Target, a heme-degrading monooxygenase from Geobacillus: MTAMYLVANEIRVKKGFASQLVKRFEERKGIEKAPGFVRLDILVNEQPNNYDEVRVCTMWETKDAFIGWTKSEAFRKAHDQRGKAPLDYVLGNQMYAYEVALTFGG

Starting binder, a nanobody: QVQLQESGGGLVQAGGSLRLSCAASGYGFSLYVMGWYRQAPGKEREFVAAIYLDSSAYYADSVKGRFTISRDNAKNTVYLQMNSLKPEDTAVYYCAARPPLFTDLVYWGQGTQVTVSS

Structure prediction before any mutation:
């Protein structure tokens, strides 16, 4: 048996820019159709004084399901950055990955 | 956050080989899709190769069979082995790191010059 797998991207943006970043995630671009995808949550934390946090959390049935999605043609094309301007309000990010040890809920 | 530094560029004769390295610092290297891009004078930056979390690799048609991307997660390093070099491969080569959950964020290195003389 393999554990469910949670992958998160903690993104820090200039103070006041969280809603602008959240709008860029309104289109899922096919992740919701990936085999083994369970859920996507976009979380906002505006408590820090000098930045806002937007956390992109994905839950997968297995680690292999997540890896499979990163190998899809749709994912590869979405990561083609030719012609895209950088988002000047993004300060940085941190990736996290977890095996889910326990989960409760409906 | 990931920081990237390329090395290994230089001047080489057509038909020769070079190996580029990209040293990554920061946490989480193994969670990033890594890649190489290049930009010749007066042209747009173009995709060269990508290596995914399970080390599977993809290449632009123009370099397939000649270039090999690899990664060493223990050393936080990505490599580009370039063989059978042609003058049209002349460009600044950039290492890129992309977090899989935010496609608008790309970390770039400063670039390393590759010049292939005929």
């Amino acid at each position: 048996m393999t554990a469910m797998y949670l992958v998160a991207n903690e993104i820090r943006v200039k103070k006041g820019f969280a809603s602008q970043l959240v709008k860029r995630f309104e289109e899922r671009k096919g992740i919701e159709k990936a085999p083994g995808f369970v859920r996507l949550d976009i979380l906002v934390n505006e408590q820090p004084n000098n930045y806002d946090e937007v956390r992109v959390c994905t839950m997968w049935e297995t680690k292999d399901a997540f890896i499979g999605w990163t190998k899809s043609e749709a994912f590869r094309k979405a990561h083609d950055q030719r012609g895209k301007a950088p988002l000047d309000y993004v300060l940085g990010n941190q990736m996290y990955a977890y095996e889910v040890a326990l989960t409760f809920g409906g | 956050q990931v920081q990237l530094q390329e090395s290994g560029g230089g001047l080489v004769q057509a038909g020769g080989s070079l190996r580029l390295s990209c040293a990554a610092s920061g946490y989480g290297f193994s969670l990033y899709v890594m890649g190489w891009y290049r930009q010749a004078p007066g042209k747009e930056r173009e995709f060269v190769a990508a290596i995914y979390l399970d080390s599977s690799a993809y290449y632009a048609d123009s370099v397939k069979g000649r270039f090999t991307i690899s990664r060493d997660n223990a050393k936080n390093t990505v490599y580009l082995q370039m063989n059978s070099l042609k003058p049209e491969d002349t460009a600044v080569y950039y290492c890129a790191a992309r977090p899989p959950l935010f496609t608008d964020l790309v970390y770039w290195g400063q670039g390393t010059q590759v010049t292939v003389s005929s």

The site spanned a sheet and neighbouring helices of the target. The binder's CDR1 lay along the target strand from N93 to A97, CDR2 met the helical stretch from F66 to R76, and CDR3 reached between sheet and helices toward target V7, I11 and F25. Residues are numbered sequentially along each chain, not by an antibody scheme.

All structures and changes in binding were computed, not measured. Each variant was built on the incumbent, the best design so far, and its substitutions were dropped unless it became the new incumbent.

## Variant 1: L31A/P100T

Binder L31, in CDR1, lay against target M95, Y96 and A97, while P100, in CDR3, touched target F66, F75 and M95. The L31A/P100T variant was predicted to bind far less avidly than the starting design. No reliable bound arrangement emerged, so its contacts could not be read. Shortening the leucine and replacing the rigid proline may both have cost hydrophobic contact, but their effects could not be separated.

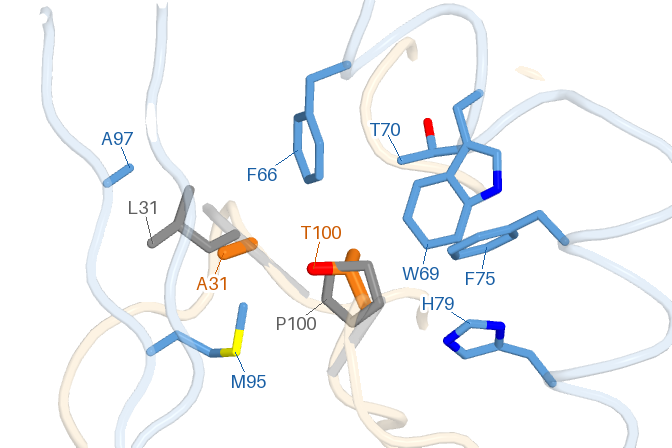
L31A/P100T near target F66, F75, M95 and A97, with old side chains gray, new ones orange and target residues blue. Only one of the repeated predictions is pictured each time, with dashes for its possible hydrogen bonds; only those that persist from model to model count as bonds in the text.

## Variant 2: Y27Q

In CDR1, binder Y27 rested on target Q94. When Y27Q was introduced, predicted affinity held, and the incumbent stayed. The glutamine engaged Q94 through a backbone hydrogen bond, suggesting that a polar contact could stand in for the ring.

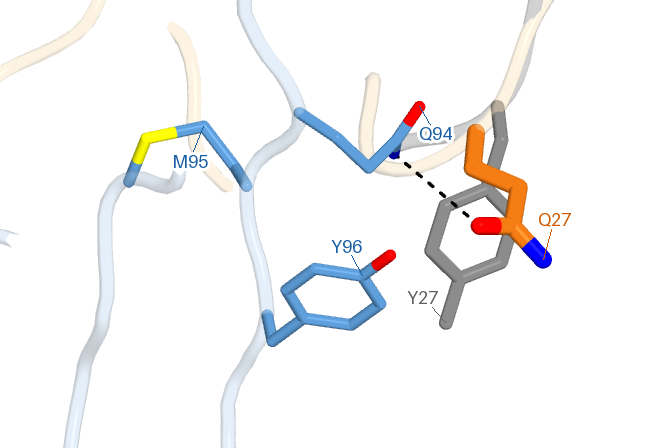
Y27Q beside target Q94, M95 and Y96.

## Variant 3: Y32Q

Binder Y32, also in CDR1, hydrogen-bonded to target N93 and leaned on M95. In the Y32Q variant, the modelled interaction was weakened. Glutamine made no lasting contact, and binder P99 and L101 lost some packing too. Although glutamine can form hydrogen bonds, it probably lacked the tyrosine's reach and flat surface.

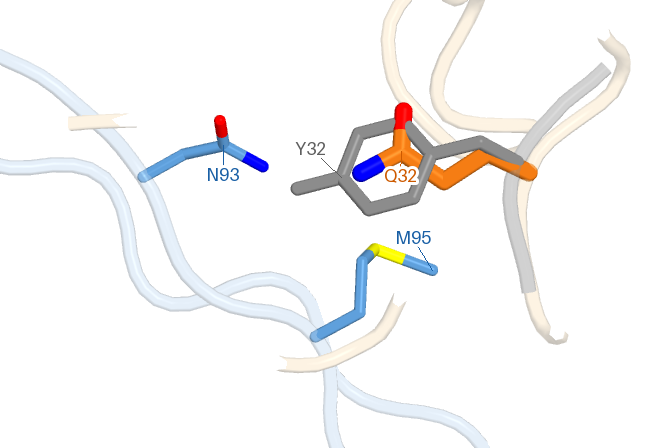
Y32Q with target N93 and M95.

## Variant 4: F102Q

Binder F102, in CDR3, sat among target I11, L21, F25, L87 and V90. The F102Q variant was expected to bind less avidly than the incumbent. Glutamine only grazed F25, although binder L105 picked up I11 and V90. A polar amide was probably a poor match for this hydrophobic pocket.

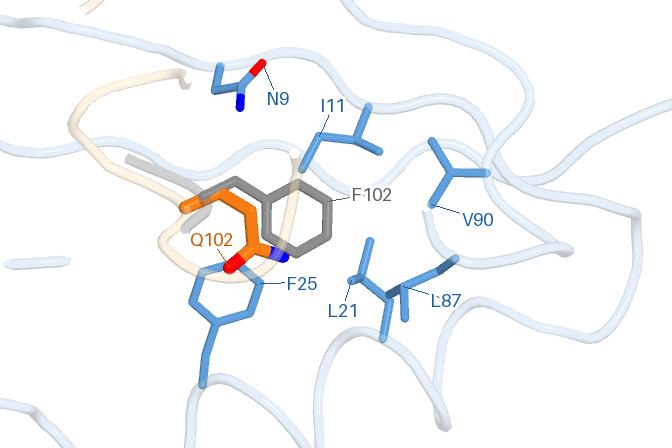
F102Q among target I11, L21, F25, L87 and V90.

## Variant 5: D54N

In CDR2, binder D54 touched target I67 and formed a salt bridge with K71. With D54N in the binder, computed affinity fell. Asparagine still touched K71, but the salt bridge and the I67 contact were gone. Because the two side chains are nearly the same size, the lost charge was the likeliest cause.

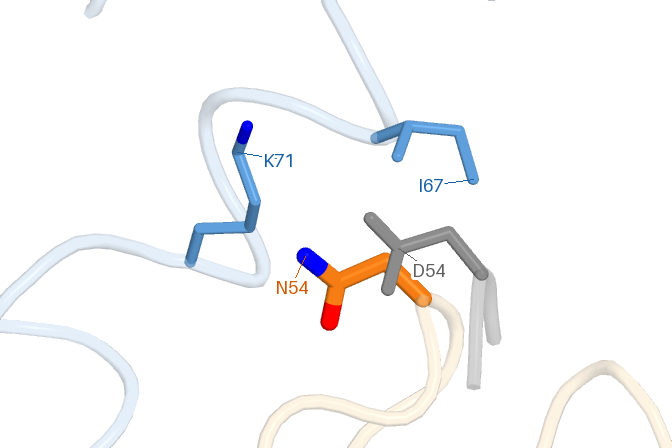
D54N next to target I67 and K71.

## Variant 6: R98V

Binder R98, in CDR3, lay against target H79 and hydrogen-bonded to its backbone. In the R98V variant, the predicted interaction was strengthened, and this design became the incumbent. Valine kept the packing and gave up the hydrogen bond, so the contacts alone did not explain the gain. A nonpolar residue may have been easier to bury than a long, charged one.

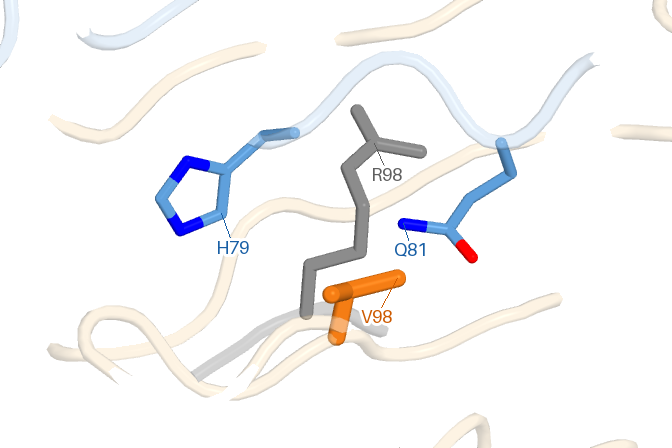
R98V near target H79 and Q81.

## Variant 7: D54Y/F102W

Binder D54 touched target K71, and F102 occupied the hydrophobic pocket. The D54Y/F102W variant was predicted to bind far less avidly than the incumbent. Tyrosine lay against target K63, F66 and I67 instead, while tryptophan kept all the phenylalanine's partners. Loss of the acid or crowding in the pocket could have contributed, but neither substitution was isolated.

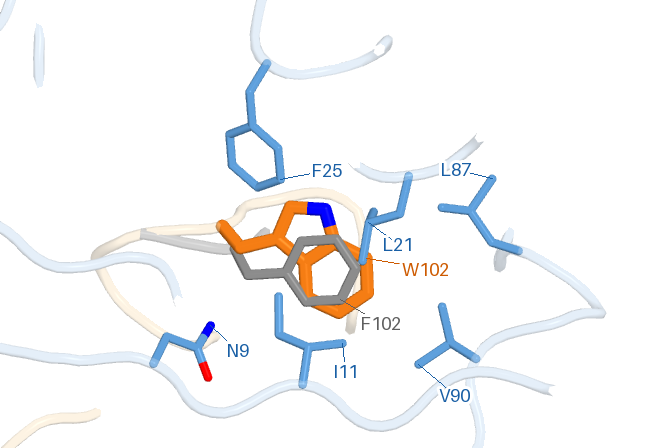
F102W among target I11, L21, F25, L87 and V90.

## Variant 8: Y27W

Binder Y27 now touched both Q94 and Y96 of the target. On introducing Y27W, modelled affinity held, leaving the incumbent in place. The larger ring met the same residues. Together with Y27Q, this suggested a tolerant position where extra bulk added little.

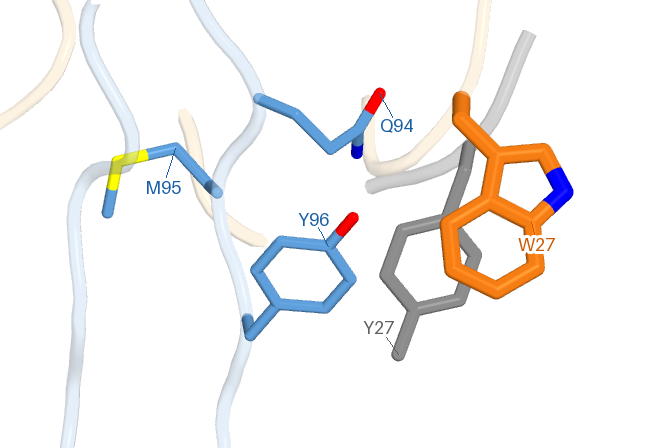
Y27W alongside target Q94, M95 and Y96.

## Variant 9: Y52K

Binder Y52, in CDR2, packed against target F75 and R76. In the Y52K variant, the computed interaction was weakened. Lysine hydrogen-bonded to the backbone of target K71 but lost the ring's contacts. It also brought positive charge near target K71 and R76, which was probably unfavorable.

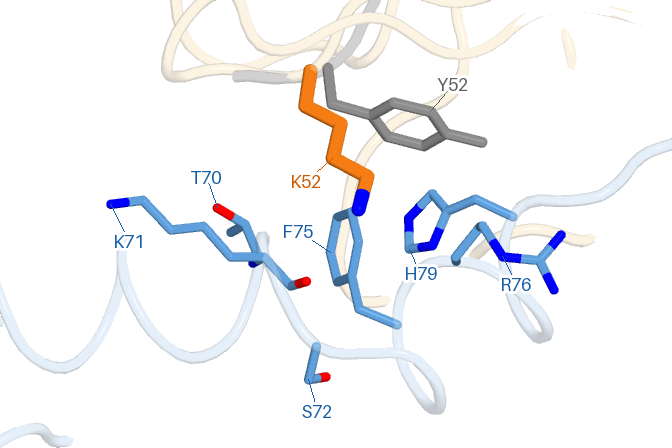
Y52K near target K71, F75 and R76.

## Variant 10: S56D/V98L

Binder S56, in CDR2, had no persistent partner, and V98 touched target H79. The S56D/V98L variant was expected to bind more avidly and became the incumbent. The aspartate formed a salt bridge with target K71, leucine reached F75 as well as H79, and binder P100 gained a backbone hydrogen bond to target W69. Charge pairing and longer hydrophobic reach were both plausible contributors, though neither was tested alone.

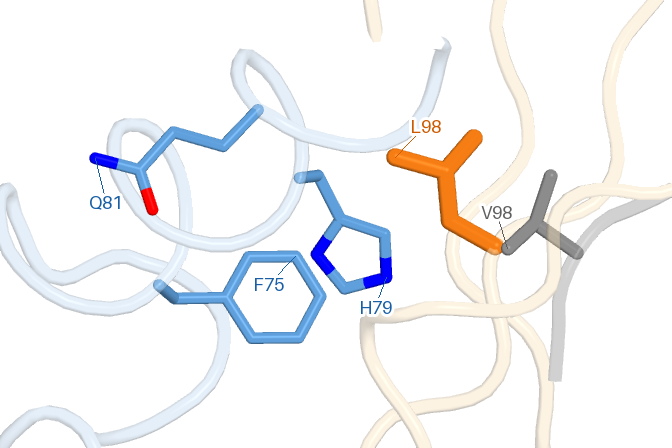
V98L with target F75, H79 and Q81.

## Variant 11: Y58W

Binder Y58, in CDR2, rested on target R76. When Y58W was introduced, predicted affinity fell. Tryptophan added target F75, but binder Y52, L53 and D54 each lost a contact, with Y52 moving onto target F66. The bulkier ring may have disturbed the seating of the whole loop.

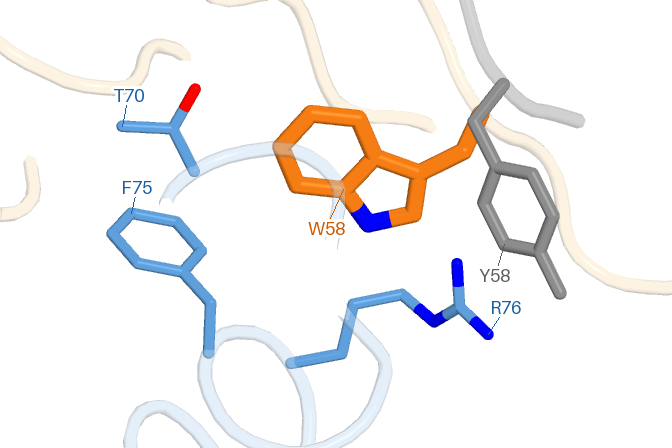
Y58W near target T70, F75 and R76.

## Variant 12: T103D/D104P

In CDR3, binder T103 hydrogen-bonded to target K29 and touched A78 and H79, while D104 formed salt bridges with target R24 and K29. In the T103D/D104P variant, the modelled interaction was weakened. D103 took over the bridge to R24, and P104 touched R24 and L87, but neither engaged K29. Binder L101 also lost target V7 and A8, suggesting that the pair had shifted the loop.

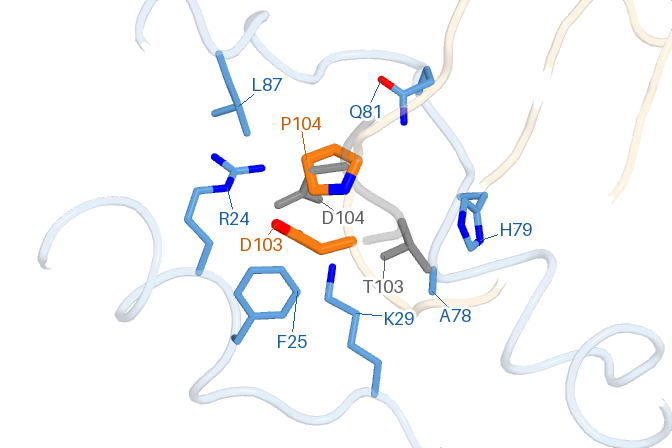
T103D/D104P near target R24, K29, A78, H79 and L87.

## Variant 13: T103P

Here binder T103, with its contacts to target K29, A78 and H79, was replaced alone. The T103P variant was predicted to bind more avidly and became the incumbent. Proline lay against target I11 and L87, binder D104 moved onto target A78 and H79, and F102 gained a backbone hydrogen bond to target N9. Proline restricts the backbone and may have favored a better-fitting loop shape.

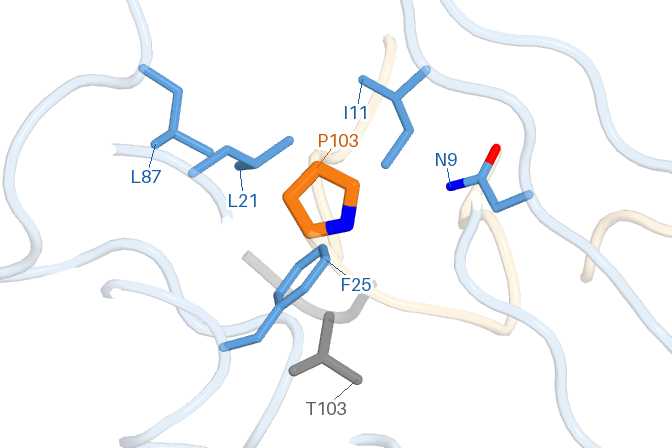
T103P near target N9, I11 and L87, with the old binder laid onto the new pose.

## Variant 14: D104E/V106Y

Binder D104 now touched target A78 and H79 and made a backbone hydrogen bond with Q81, while V106, also in CDR3, touched H79. With D104E/V106Y in the binder, computed affinity fell. Glutamate paired with target R24, and tyrosine touched H79 and Q81 and hydrogen-bonded to the H79 backbone. However, binder P100 and F102 lost their backbone hydrogen bonds, so the pair may have traded away a favorable loop arrangement.

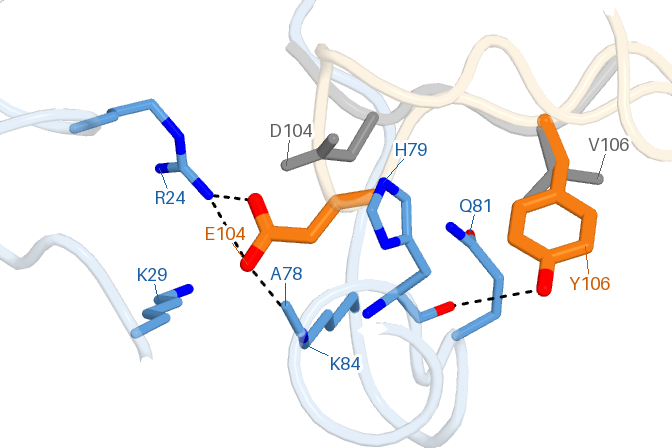
D104E/V106Y near target R24, H79 and Q81, with the old binder laid onto the new pose.

## Variant 15: F102I

In this incumbent, binder F102 touched target F25 and R28 and made a backbone hydrogen bond with N9. In the F102I variant, the predicted interaction was weakened. Isoleucine settled against target N9, I11 and N93, and binder P103 lost target I11 and L87. Hydrophobicity alone seemed insufficient here; the shape of the phenyl ring probably mattered too.

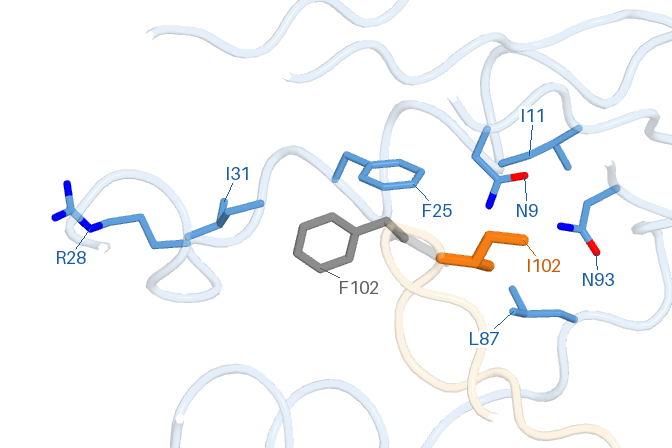
F102I among target N9, I11, F25, R28 and N93.

## Variant 16: D104E

Binder D104, beside target A78, H79 and Q81, was this time lengthened with no accompanying substitution. The D104E variant was expected to bind less avidly than the incumbent. Glutamate formed salt bridges with target R24 and K29, yet binder F102 again lost its hydrogen bond to target N9, and P103 lost its packing. The extra methylene apparently rearranged the loop at a cost the salt bridges did not repay. This substitution could therefore have accounted for the decline in variant 14.

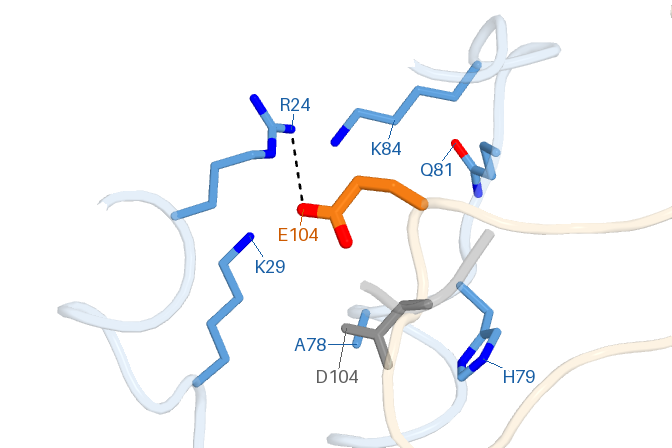
D104E near target R24, K29, A78, H79 and Q81.

## Variant 17: Y27Q/P99N

Binder Y27 lay on target Q94 and Y96, and P99, in CDR3, made a backbone hydrogen bond with target H79. When Y27Q/P99N was introduced, modelled affinity rose, giving a new incumbent. Glutamine touched Q94 and M95 and hydrogen-bonded to the M95 backbone. Asparagine kept the H79 bond and added packing on M95, while binder Q1 gained a backbone hydrogen bond to target N93. Y27Q alone had been neutral, but in an earlier background, so the gain could not be assigned to either substitution.

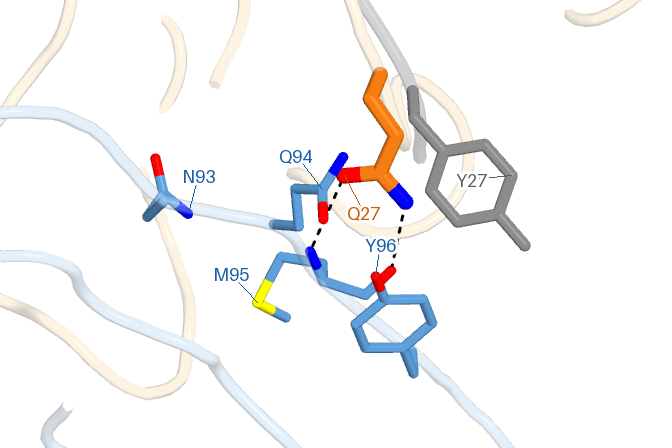
Y27Q along target N93, Q94, M95 and Y96.

## Variant 18: Y32Q/P100R

Binder Y32 engaged target N93 and M95, while P100 touched target F66, T70 and F75 and made a backbone hydrogen bond with W69. In the Y32Q/P100R variant, the computed interaction was greatly weakened. The binder shifted, both new side chains merely brushed the target, and binder Q1 and Q27 lost their hydrogen bonds. Y32Q had already been unfavorable alone, and a long, charged arginine in the proline's largely aromatic niche probably added to the loss.

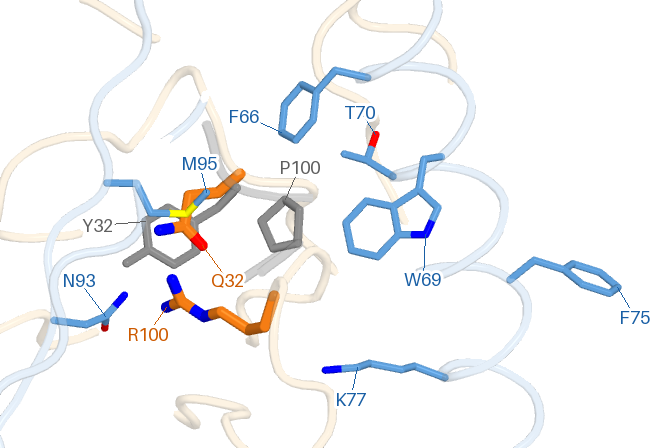
Y32Q/P100R near target F66, W69, F75, N93 and M95.

## Variant 19: P103S

Binder P103 now touched target A78 and H79, with backbone hydrogen bonds to Q81 and K84. The P103S variant was predicted to bind about as well as the incumbent, which was retained. Serine preserved these contacts and added hydrogen bonds to target K29 and the A78 backbone. These may have offset the lost rigidity, and proline was evidently not the only workable residue here.

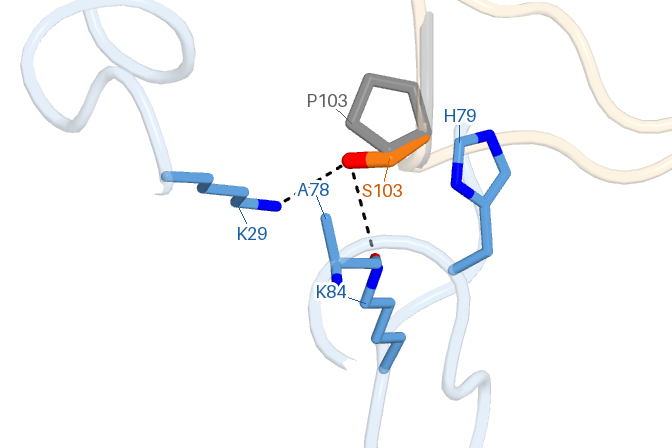
P103S with target K29, A78, H79 and K84.

## What the target wanted

The best design was variant 17, which carried Y27Q/S56D/R98L/P99N/T103P and was predicted to bind far better than the starting nanobody.

Final binder: QVQLQESGGGLVQAGGSLRLSCAASGQGFSLYVMGWYRQAPGKEREFVAAIYLDSDAYYADSVKGRFTISRDNAKNTVYLQMNSLKPEDTAVYYCAALNPLFPDLVYWGQGTQVTVSS

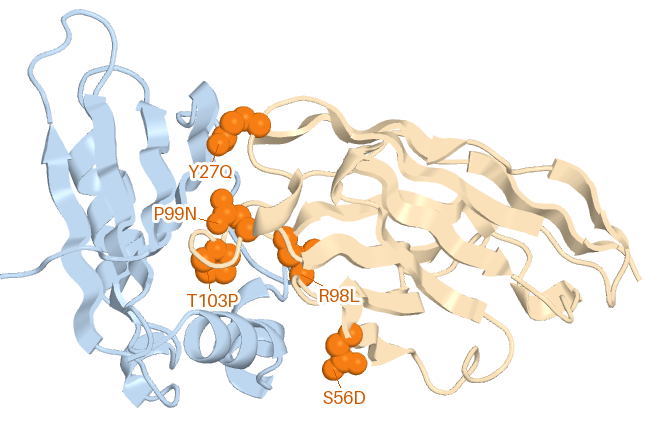
The final complex, with the target pale blue, the binder pale orange and side chains differing from the start as orange spheres.

The predictions favored a hydrophobic CDR3 core: leucine at 98 against target F75 and H79, proline at 100 against F66, T70 and F75, and phenylalanine at 102 among I11, L21, F25, L87 and V90. Binder L101 lay on the target sheet but was never varied, and P100 and L31 were replaced only alongside other residues, so their individual importance remained uncertain.

Around this core, the predictions favored acids facing the target's basic residues, with binder D54 and D56 at target K71 and binder D104 at target R24, K29 and K84. They also favored tyrosines at binder positions 32, 52 and 58. Position 27 accepted aromatic or polar side chains, and position 103 accepted proline or serine.

The changes to avoid, by these predictions, were removing the charge at binder position 54, lengthening the acid at 104, placing lysine at 52, enlarging the ring at 58, and giving up the rings at 32 or 102. An added contact was often outweighed when neighbouring residues lost theirs.